How can a binder cover a surface that is greasy in one place, polar in the next and charged around the rim? Exposed hydrophobic side chains call for close packing, while backbone groups and charges need partners to replace the water they lose. A nanobody meets this problem on WspE, a two-component sensor histidine kinase and response regulator from the Parcubacteria group, shown here as what may be a single domain. All structures and binding effects are computed, not measured, and may be mistaken.

Target sequence: MNTKKGLVFFMEDDGVIRKKYTEFLEKNGFVVKESCNGKEGCCCLKAAQKSTVFPEVIIMDLIMPKMDAIDVLERIKKHEGCNKIPVIVMSESESREDRMQILSMGADEFLLKSELTPEILMDAIKKVTTSVVE

Starting nanobody: QVQLVETGGGLVQPGGSLRLSCTASGFKLDYENVTWYRQAPGKQRELVAVINKRTGRDNYTDSVRGRFTISRDNTKNMVYLQMNSLKPEDTAVYYCNVNGPDSWGQGTQVTVSS

The predicted pose of the binder on its target:
Amino acid sequence: MNTKKGLVFFMEDDGVIRKKYTEFLEKNGFVVKESCNGKEGCCCLKAAQKSTVFPEVIIMDLIMPKMDAIDVLERIKKHEGCNKIPVIVMSESESREDRMQILSMGADEFLLKSELTPEILMDAIKKVTTSVVE
Amino acid sequence: QVQLVETGGGLVQPGGSLRLSCTASGFKLDYENVTWYRQAPGKQRELVAVINKRTGRDNYTDSVRGRFTISRDNTKNMVYLQMNSLKPEDTAVYYCNVNGPDSWGQGTQVTVSS
Repeated sequence: MNTKKGLVFFMEDDGVIRKKYTEFLEKNGFVVKESCNGKEGCCCLKAAQKSTVFPEVIIMDLIMPKMDAIDVLERIKKHEGCNKIPVIVMSESESREDRMQILSMGADEFLLKSELTPEILMDAIKKVTTSVVE
Repeated sequence: QVQLVETGGGLVQPGGSLRLSCTASGFKLDYENVTWYRQAPGKQRELVAVINKRTGRDNYTDSVRGRFTISRDNTKNMVYLQMNSLKPEDTAVYYCNVNGPDSWGQGTQVTVSS
């Protein structure tokens, strides 16, 4: 059953990973707007600002072609309305420096892809969306 | 106009401790990830510690891990950096800021010298 209570923006350049988690999110009742890179993702956020239909969470890969997560976070901070959306960043490797940088930029969670499961992703989404104050 | 003020710096001997405070006027810190940075003379500003706005989870750069503790008191709208086992290389001006800083306060000087 697809209810429209949860819109997710998902930015991931690896097509296999992107399909896997998009399908999982959709099976769990989310509507997913997927992007192959940060630039395409930022275009989607700009469109959301105009339509005032915002995702409840942004999930993105740390390293992406065109624009990486740091670039996207800088743009989110400057966009009215978008700067309040929770952000989860996924990474291929655990780097304390990268984790700290992403968090200092306002991200809500940092997940290691090698340990990522659908359950871990769902728990992270619940944590950041149920705790966000507008 | 968002204002962040750093206090608690001073001169301390190696092995000593200091507690820095970060206060904000005009907004609540509990809506923001709060980051401590430091800048030694002639060097680039670097990340030290960050505390998550919702979970309170803390993260540290390797050079301070195990010696520094970041914490938050939302009732006082304050964030702290407890610095223990201080070393001369910790000498710097310390700054706090939120969500990828656009501007900086005056900071608070920490000097670790025998």

Numbering runs sequentially along each chain, without an antibody scheme. Every mutation is in the binder, and each mutant is compared with the working design, the best so far.

Problem: State whether p.Asp30Arg is predicted to be favourable or unfavourable for binding.

Solution: Favourable. In CDR1, Asp30 has no steady target contact, whereas arginine grazes the target's Val132, Val133 and Glu134. Binder Asn52 also gains packing against target Asp108. A positive charge may suit the acidic end of the target chain, though no salt bridge appears. This mutant becomes the working design.

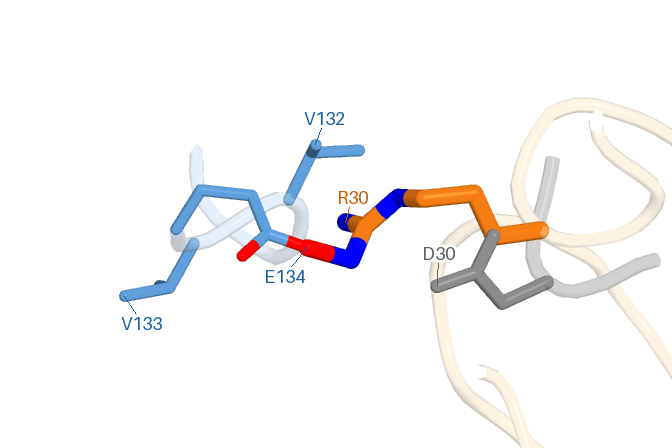
The p.Asp30Arg site beside target Val132, Val133 and Glu134, with the old side chain gray, the new one orange and target residues blue. In every panel, a dashed line is a polar contact in that particular model; the text follows the consensus of the predictions, so the two can differ.

Problem: Would you tell me whether p.Arg30Gly with p.Arg57Tyr and p.Gly100Trp is predicted to bind more tightly or more loosely?

Solution: Far more loosely. Gly30 loses the light contact with the target's tail, and Tyr57 in CDR2 trades a salt bridge with target Glu109 for packing on Leu103. In CDR3, Trp100 lies against target Lys78, His79, Glu80 and Asn83, but glycine's backbone hydrogen bonds to Lys77 and Ser104 disappear. The new packing may not repay those losses, though no mutation is isolated.

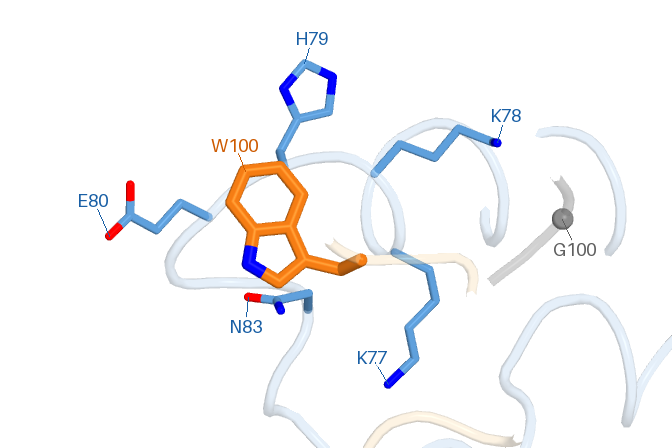
The p.Gly100Trp site with target Lys77 to Glu80 and Asn83, the old binder laid onto the new pose.

Problem: Imagine the working design with p.Asn52Ala, p.Arg54Glu and p.Arg57Tyr. How would its predicted affinity compare?

Solution: Roughly unchanged. In CDR2, Ala52 gives up hydrogen bonds to the target backbone at Ala107 and Asp108. Glu54 loses arginine's salt bridge with target Asp108 and only brushes Ser131. Tyr57 packs against target Arg99 and Leu103, and binder Asn59 against Arg96 and Met100, which may compensate.

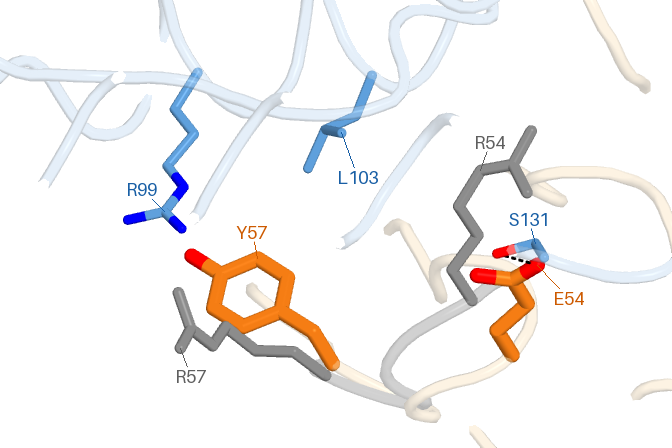
The p.Arg54Glu and p.Arg57Tyr sites with target Arg99, Leu103 and Ser131, the old binder laid onto the new pose.

Problem: I'm considering ordering p.Asn33Glu with p.Asn52Ser and p.Asn59Thr. Is it predicted to bind better or worse?

Solution: Much worse, and the model cannot place it reliably. In the working design, Asn33 in CDR1 hydrogen-bonds to the target backbone at Leu103 and Ala107, Asn52 does so at Ala107 and Asp108, and Asn59 rests on Leu103. An amide can donate to backbone carbonyls and ionized glutamate cannot, which may be part of the cost.

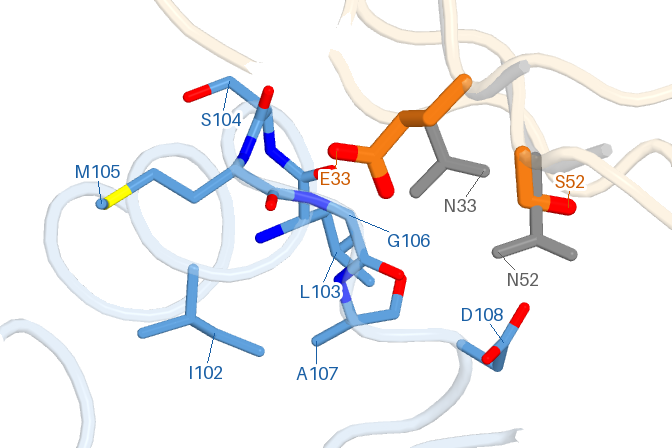
The p.Asn33Glu and p.Asn52Ser sites with target Ile102 to Asp108, the mutant laid onto the earlier pose.

Problem: Is combining p.Arg30Leu, p.Arg54Asn and p.Arg57Gln likely to harm binding?

Solution: No, it is predicted to be neutral. Leu30 makes no lasting contact, Asn54 replaces the salt bridge to target Asp108 with hydrogen bonds, and Gln57 merely grazes target Arg99. Position 57 loses its attraction to target Glu109 but also its like-charge neighbour Lys127, so these effects may cancel.

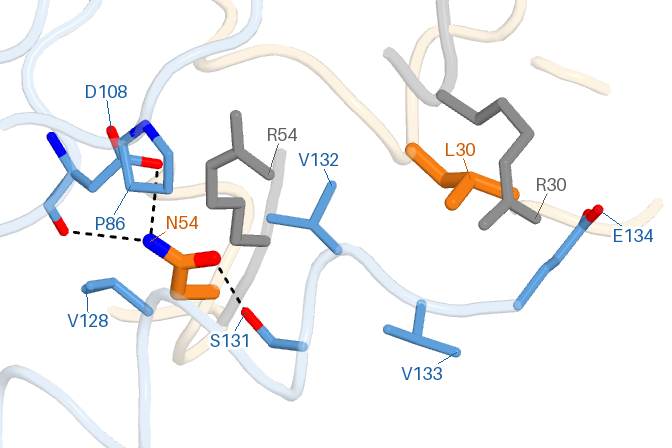
The p.Arg54Asn and p.Arg30Leu sites with target Pro86, Asp108, Val128 and Ser131 to Glu134.

Problem: State the predicted effect of p.Thr35Ile, p.Arg54Ile and p.Asn59Thr together.

Solution: Strongly unfavourable, with no trustworthy pose. Beforehand, Thr35 sits against target Ser104, Arg54 against Pro86, Asp108 and Val128, and Asn59 against Leu103. All the replacements branch close to the backbone and might fit awkwardly, but the cause cannot be assigned.

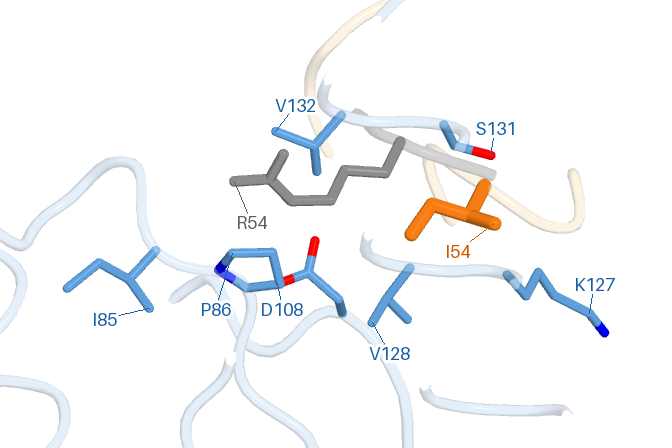
The p.Arg54Ile site with target Pro86, Asp108, Lys127 and Val128.

Problem: Would p.Arg30Tyr with p.Asn33Gln and p.Asn99Tyr be expected to bind more tightly or more loosely?

Solution: Much more loosely. Tyr30 has no steady partner, yet Gln33 keeps asparagine's contacts, and Tyr99 in CDR3 keeps its backbone bond to target Lys77 while adding packing there. Binder Gly100 loses its bond to Lys77, and binder Arg54 and Arg65 lose some packing. These modest shifts do not readily explain so large a drop.

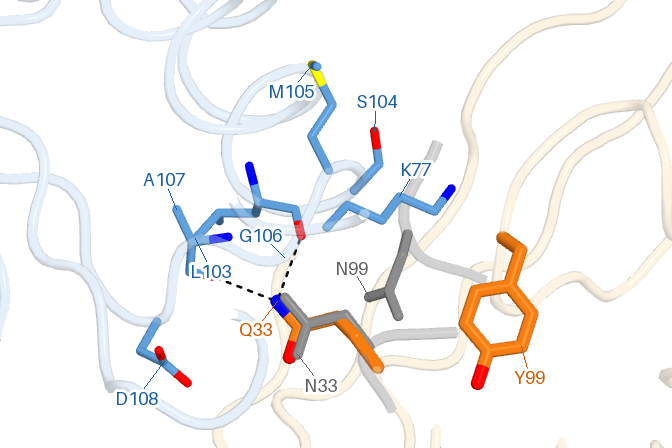
The p.Asn33Gln and p.Asn99Tyr sites with target Lys77 and Leu103 to Asp108.

Problem: Suppose the only change is p.Arg54Tyr. How would predicted affinity compare?

Solution: Far lower, with no dependable pose. Arg54 bonds to the target's Lys84 backbone, pairs with Asp108 and lies along Pro86 and Val128. Since mutants carrying glutamate or asparagine here hold their ground, lost charge seems an insufficient explanation. The broad, rigid ring may fit poorly.

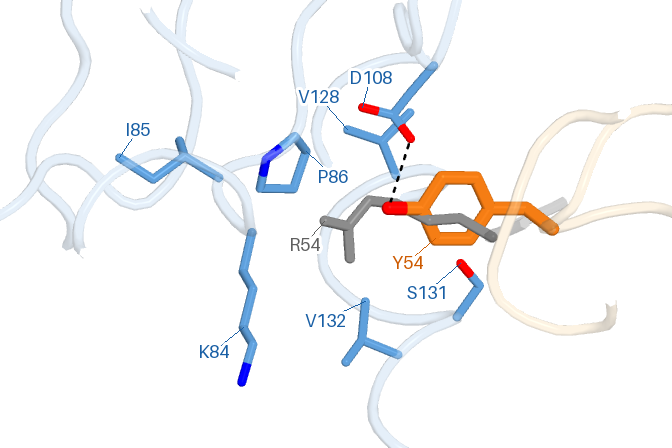
The p.Arg54Tyr site with target Lys84, Pro86, Asp108 and Val128.

Problem: I'm weighing an order for p.Gly100Asn. Is binding predicted to improve or drop?

Solution: It drops sharply. Glycine's backbone bonds to target Lys77 and Ser104 give way to faint contact with Lys77 and Asn83, although binder Asn99 gains packing on Met105. In this background, the side chain apparently shifts CDR3 out of its bonding position.

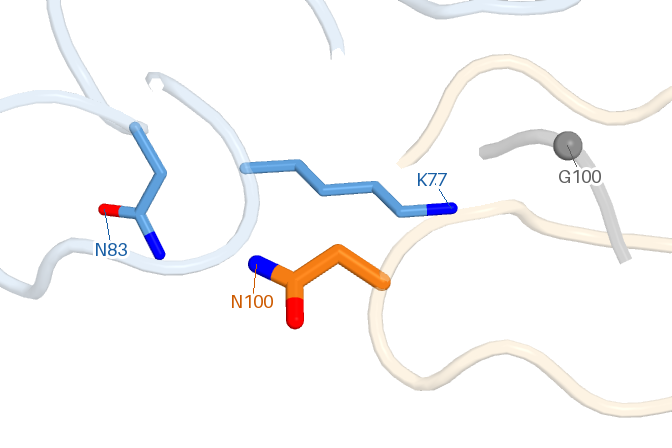
The p.Gly100Asn site with target Lys77 and Asn83, the old binder laid onto the new pose.

Problem: Is p.Asn33Asp with p.Lys53Arg and p.Asp102Gly likely to be harmful?

Solution: Yes, severely so in the prediction, which finds no convincing arrangement. Asp33 lacks the amide that bonds to the target backbone, and Gly102 cannot keep aspartate's salt bridge to target Lys77. Arg53 retains the charge that lysine offers target Asp108, making the other mutations the likelier suspects.

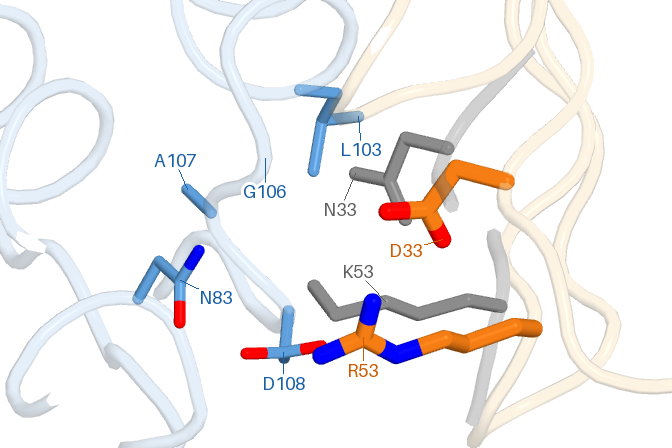
The p.Lys53Arg and p.Asn33Asp sites with target Asn83, Leu103 and Gly106 to Asp108.

Problem: State whether p.Asn33Arg with p.Thr35Ser and p.Gly100Glu is favourable in the model.

Solution: Highly unfavourable, and the pose is uncertain. All the original residues meet the target between Leu103 and Ala107, where a helix runs into a loop. Long, charged side chains at binder positions 33 and 100 may crowd this close approach, while Ser35 offers target Ser104 less surface.

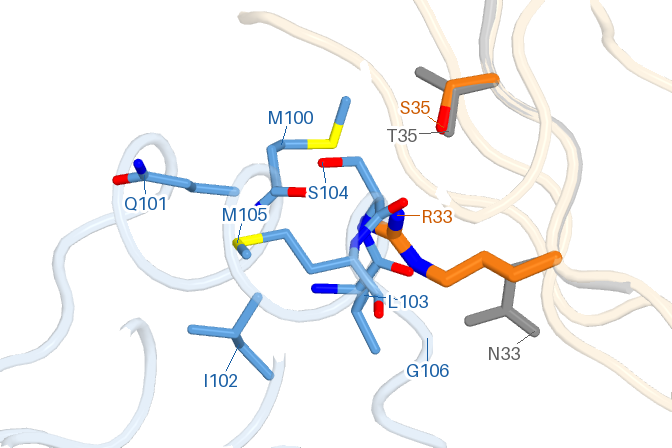
The p.Asn33Arg and p.Thr35Ser sites with target Met100 to Gly106, the mutant laid onto the earlier pose.

Problem: Could you tell me whether p.Arg54Ile with p.Asn99His and p.Gly100Gln tightens or loosens predicted binding?

Solution: It loosens it greatly, leaving no reliable pose. Isoleucine cannot reproduce arginine's polar contacts with target Lys84 and Asp108, while the other mutations alter the CDR3 segment whose backbone holds Lys77 and Ser104. Either region could be responsible.

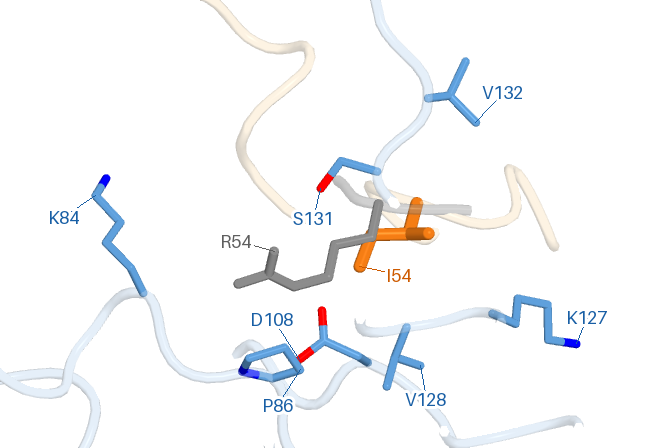
The p.Arg54Ile site with target Lys84, Pro86, Asp108 and Val128.

Problem: Picture a mutant with p.Asn52Thr, p.Lys53Arg and p.Pro101Ser. How would its predicted affinity compare?

Solution: Higher. Thr52 exchanges backbone hydrogen bonds for packing on target Leu103, a natural partner for its methyl group. Arg53 keeps the salt bridge to target Asp108 but drops lysine's bond to Gly106, against which binder Asn99 now packs. Position 101 has no steady contact before or after. The credit cannot be divided, and all three mutations enter the working design.

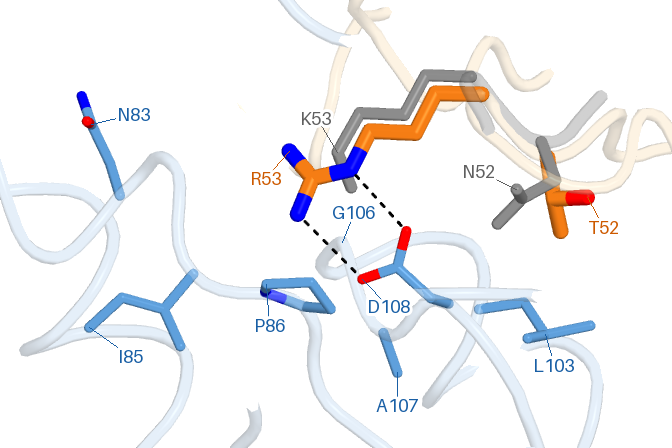
The p.Lys53Arg and p.Asn52Thr sites with target Asn83, Leu103 and Gly106 to Asp108.

Problem: Before I order p.Tyr31Lys with p.Asn99Gln and p.Gly100Ala, is it expected to bind better or worse?

Solution: About the same. Lys31 in CDR1 loses tyrosine's contacts with target Val133 and Glu134, while Gln99 adds packing on Met105. Ala100 preserves the backbone bond to target Ser104, so glycine appears dispensable here.

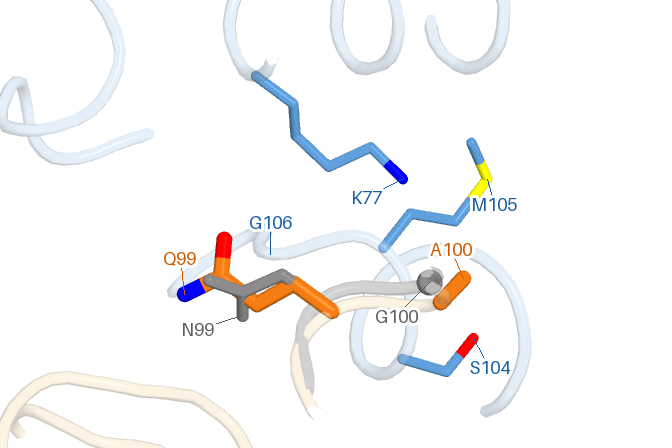
The p.Asn99Gln and p.Gly100Ala sites with target Lys77, Ser104, Met105 and Gly106.

Problem: Is p.Tyr31Asp with p.Arg54Leu and p.Gly100Asn likely to harm binding?

Solution: No, it is predicted to help. Asp31 lets go of the target's tail. Leu54 gives up arginine's polar bonds but packs on target Pro86, Asp108 and Val128, a partly hydrophobic patch that plausibly suits it. Binder Arg53 gains a bond to the target's Ile85 backbone, and binder Val50 reaches Ser104. Asn100, costly alone earlier, now keeps the backbone bond to Ser104, suggesting that its effect depends on the surrounding sequence. The whole set joins the working design.

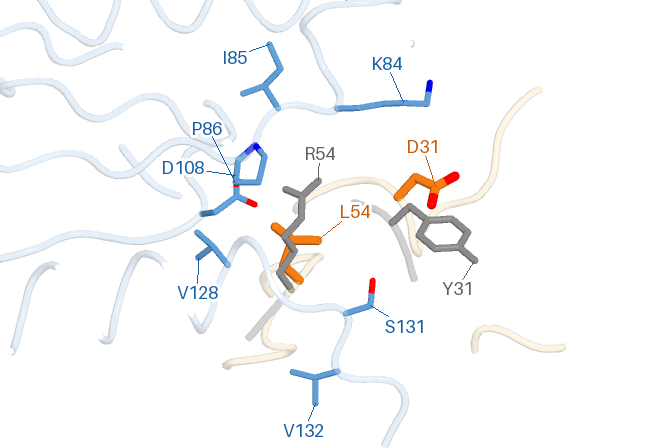
The p.Arg54Leu and p.Tyr31Asp sites with target Lys84 to Pro86, Asp108 and Val128.

Problem: State whether p.Val34Thr is predicted to be favourable or unfavourable.

Solution: Neither; it looks neutral. These similarly shaped CDR1 residues make no steady target contact. Binder Asn99 loses its backbone bond to target Ser104 without evident cost.

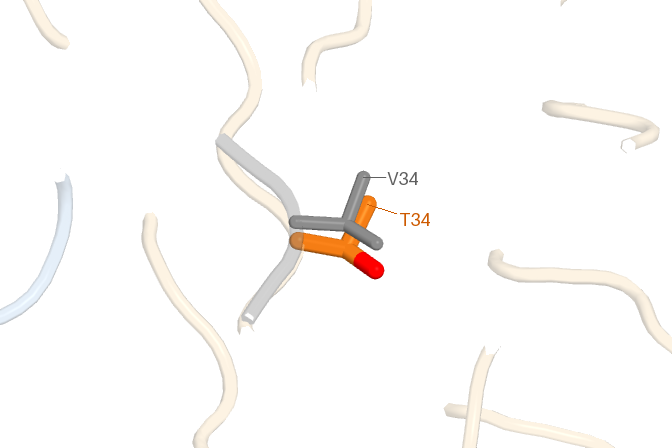
The p.Val34Thr site, with no target residue near enough to draw.

Problem: Would you say p.Leu54Lys with p.Arg57Ser and p.Asn99Asp binds more tightly or more loosely in the model?

Solution: About as well. Lys54 only skims target Pro86 and Val128. Asp99 still packs on target Lys77 and Met105 but loses the Ser104 bond. Ser57 sheds the salt bridge to target Glu109 along with like-charge contacts at Arg99 and Lys127, perhaps an even trade.

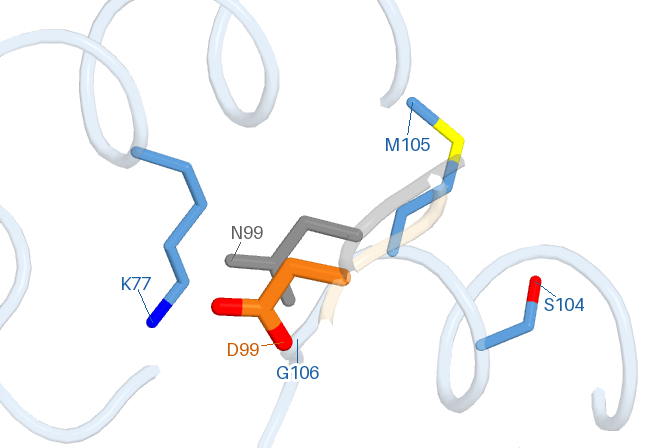
The p.Asn99Asp site with target Lys77, Ser104, Met105 and Gly106.

Problem: Imagine changing only p.Glu32Tyr. How would predicted affinity compare?

Solution: Comparable. Neither CDR1 side chain engages the target steadily. Small gains, such as binder Arg53 bonding to the target's Lys84 backbone, may offset lost contacts at Lys77 and Ser104.

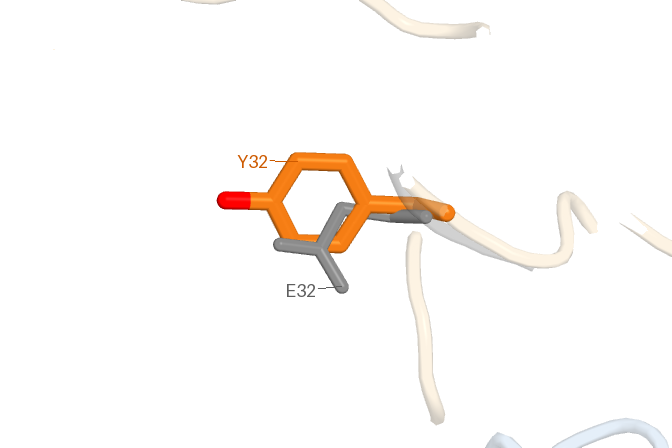
The p.Glu32Tyr site, with no target residue near enough to draw.

The best design overall carries p.Asp30Arg, p.Tyr31Asp, p.Asn52Thr, p.Lys53Arg, p.Arg54Leu, p.Gly100Asn and p.Pro101Ser. It has a confidently modelled interface and is predicted to bind far better than the start.

Final nanobody: QVQLVETGGGLVQPGGSLRLSCTASGFKLRDENVTWYRQAPGKQRELVAVITRLTGRDNYTDSVRGRFTISRDNTKNMVYLQMNSLKPEDTAVYYCNVNNSDSWGQGTQVTVSS

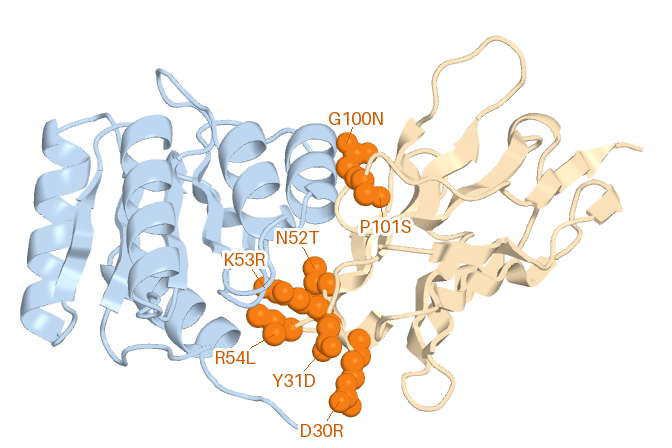
The final complex, target pale blue and binder pale orange, with side chains that differ from the start as orange spheres.

What does this target want? The predictions favor compact packing on its helix, with binder Leu47, Val50 and Thr52 covering Met100 and Leu103, and Thr35 and Tyr37 meeting Ser104. They favor Asn33 bonding to the target backbone at Leu103 and Ala107, and a CDR3 backbone paired with Ser104. A positive residue at binder position 53 complements target Asp108, as binder Asp62 does target Arg96. Leucine at 54 suits target Pro86 and Val128, though several polar residues are tolerated there. Arginine at 30 helps the starting design, while positions 32, 34 and 57 look permissive.

The predictions disfavor tyrosine at binder position 54. Isoleucine there, long side chains at 100, and replacements of Asn33, Thr35 or Asn59 appear only in much poorer mutants, but always with other mutations, so those cautions are less certain. Even a residue that is costly alone can belong to a better design once the rest of the interface changes.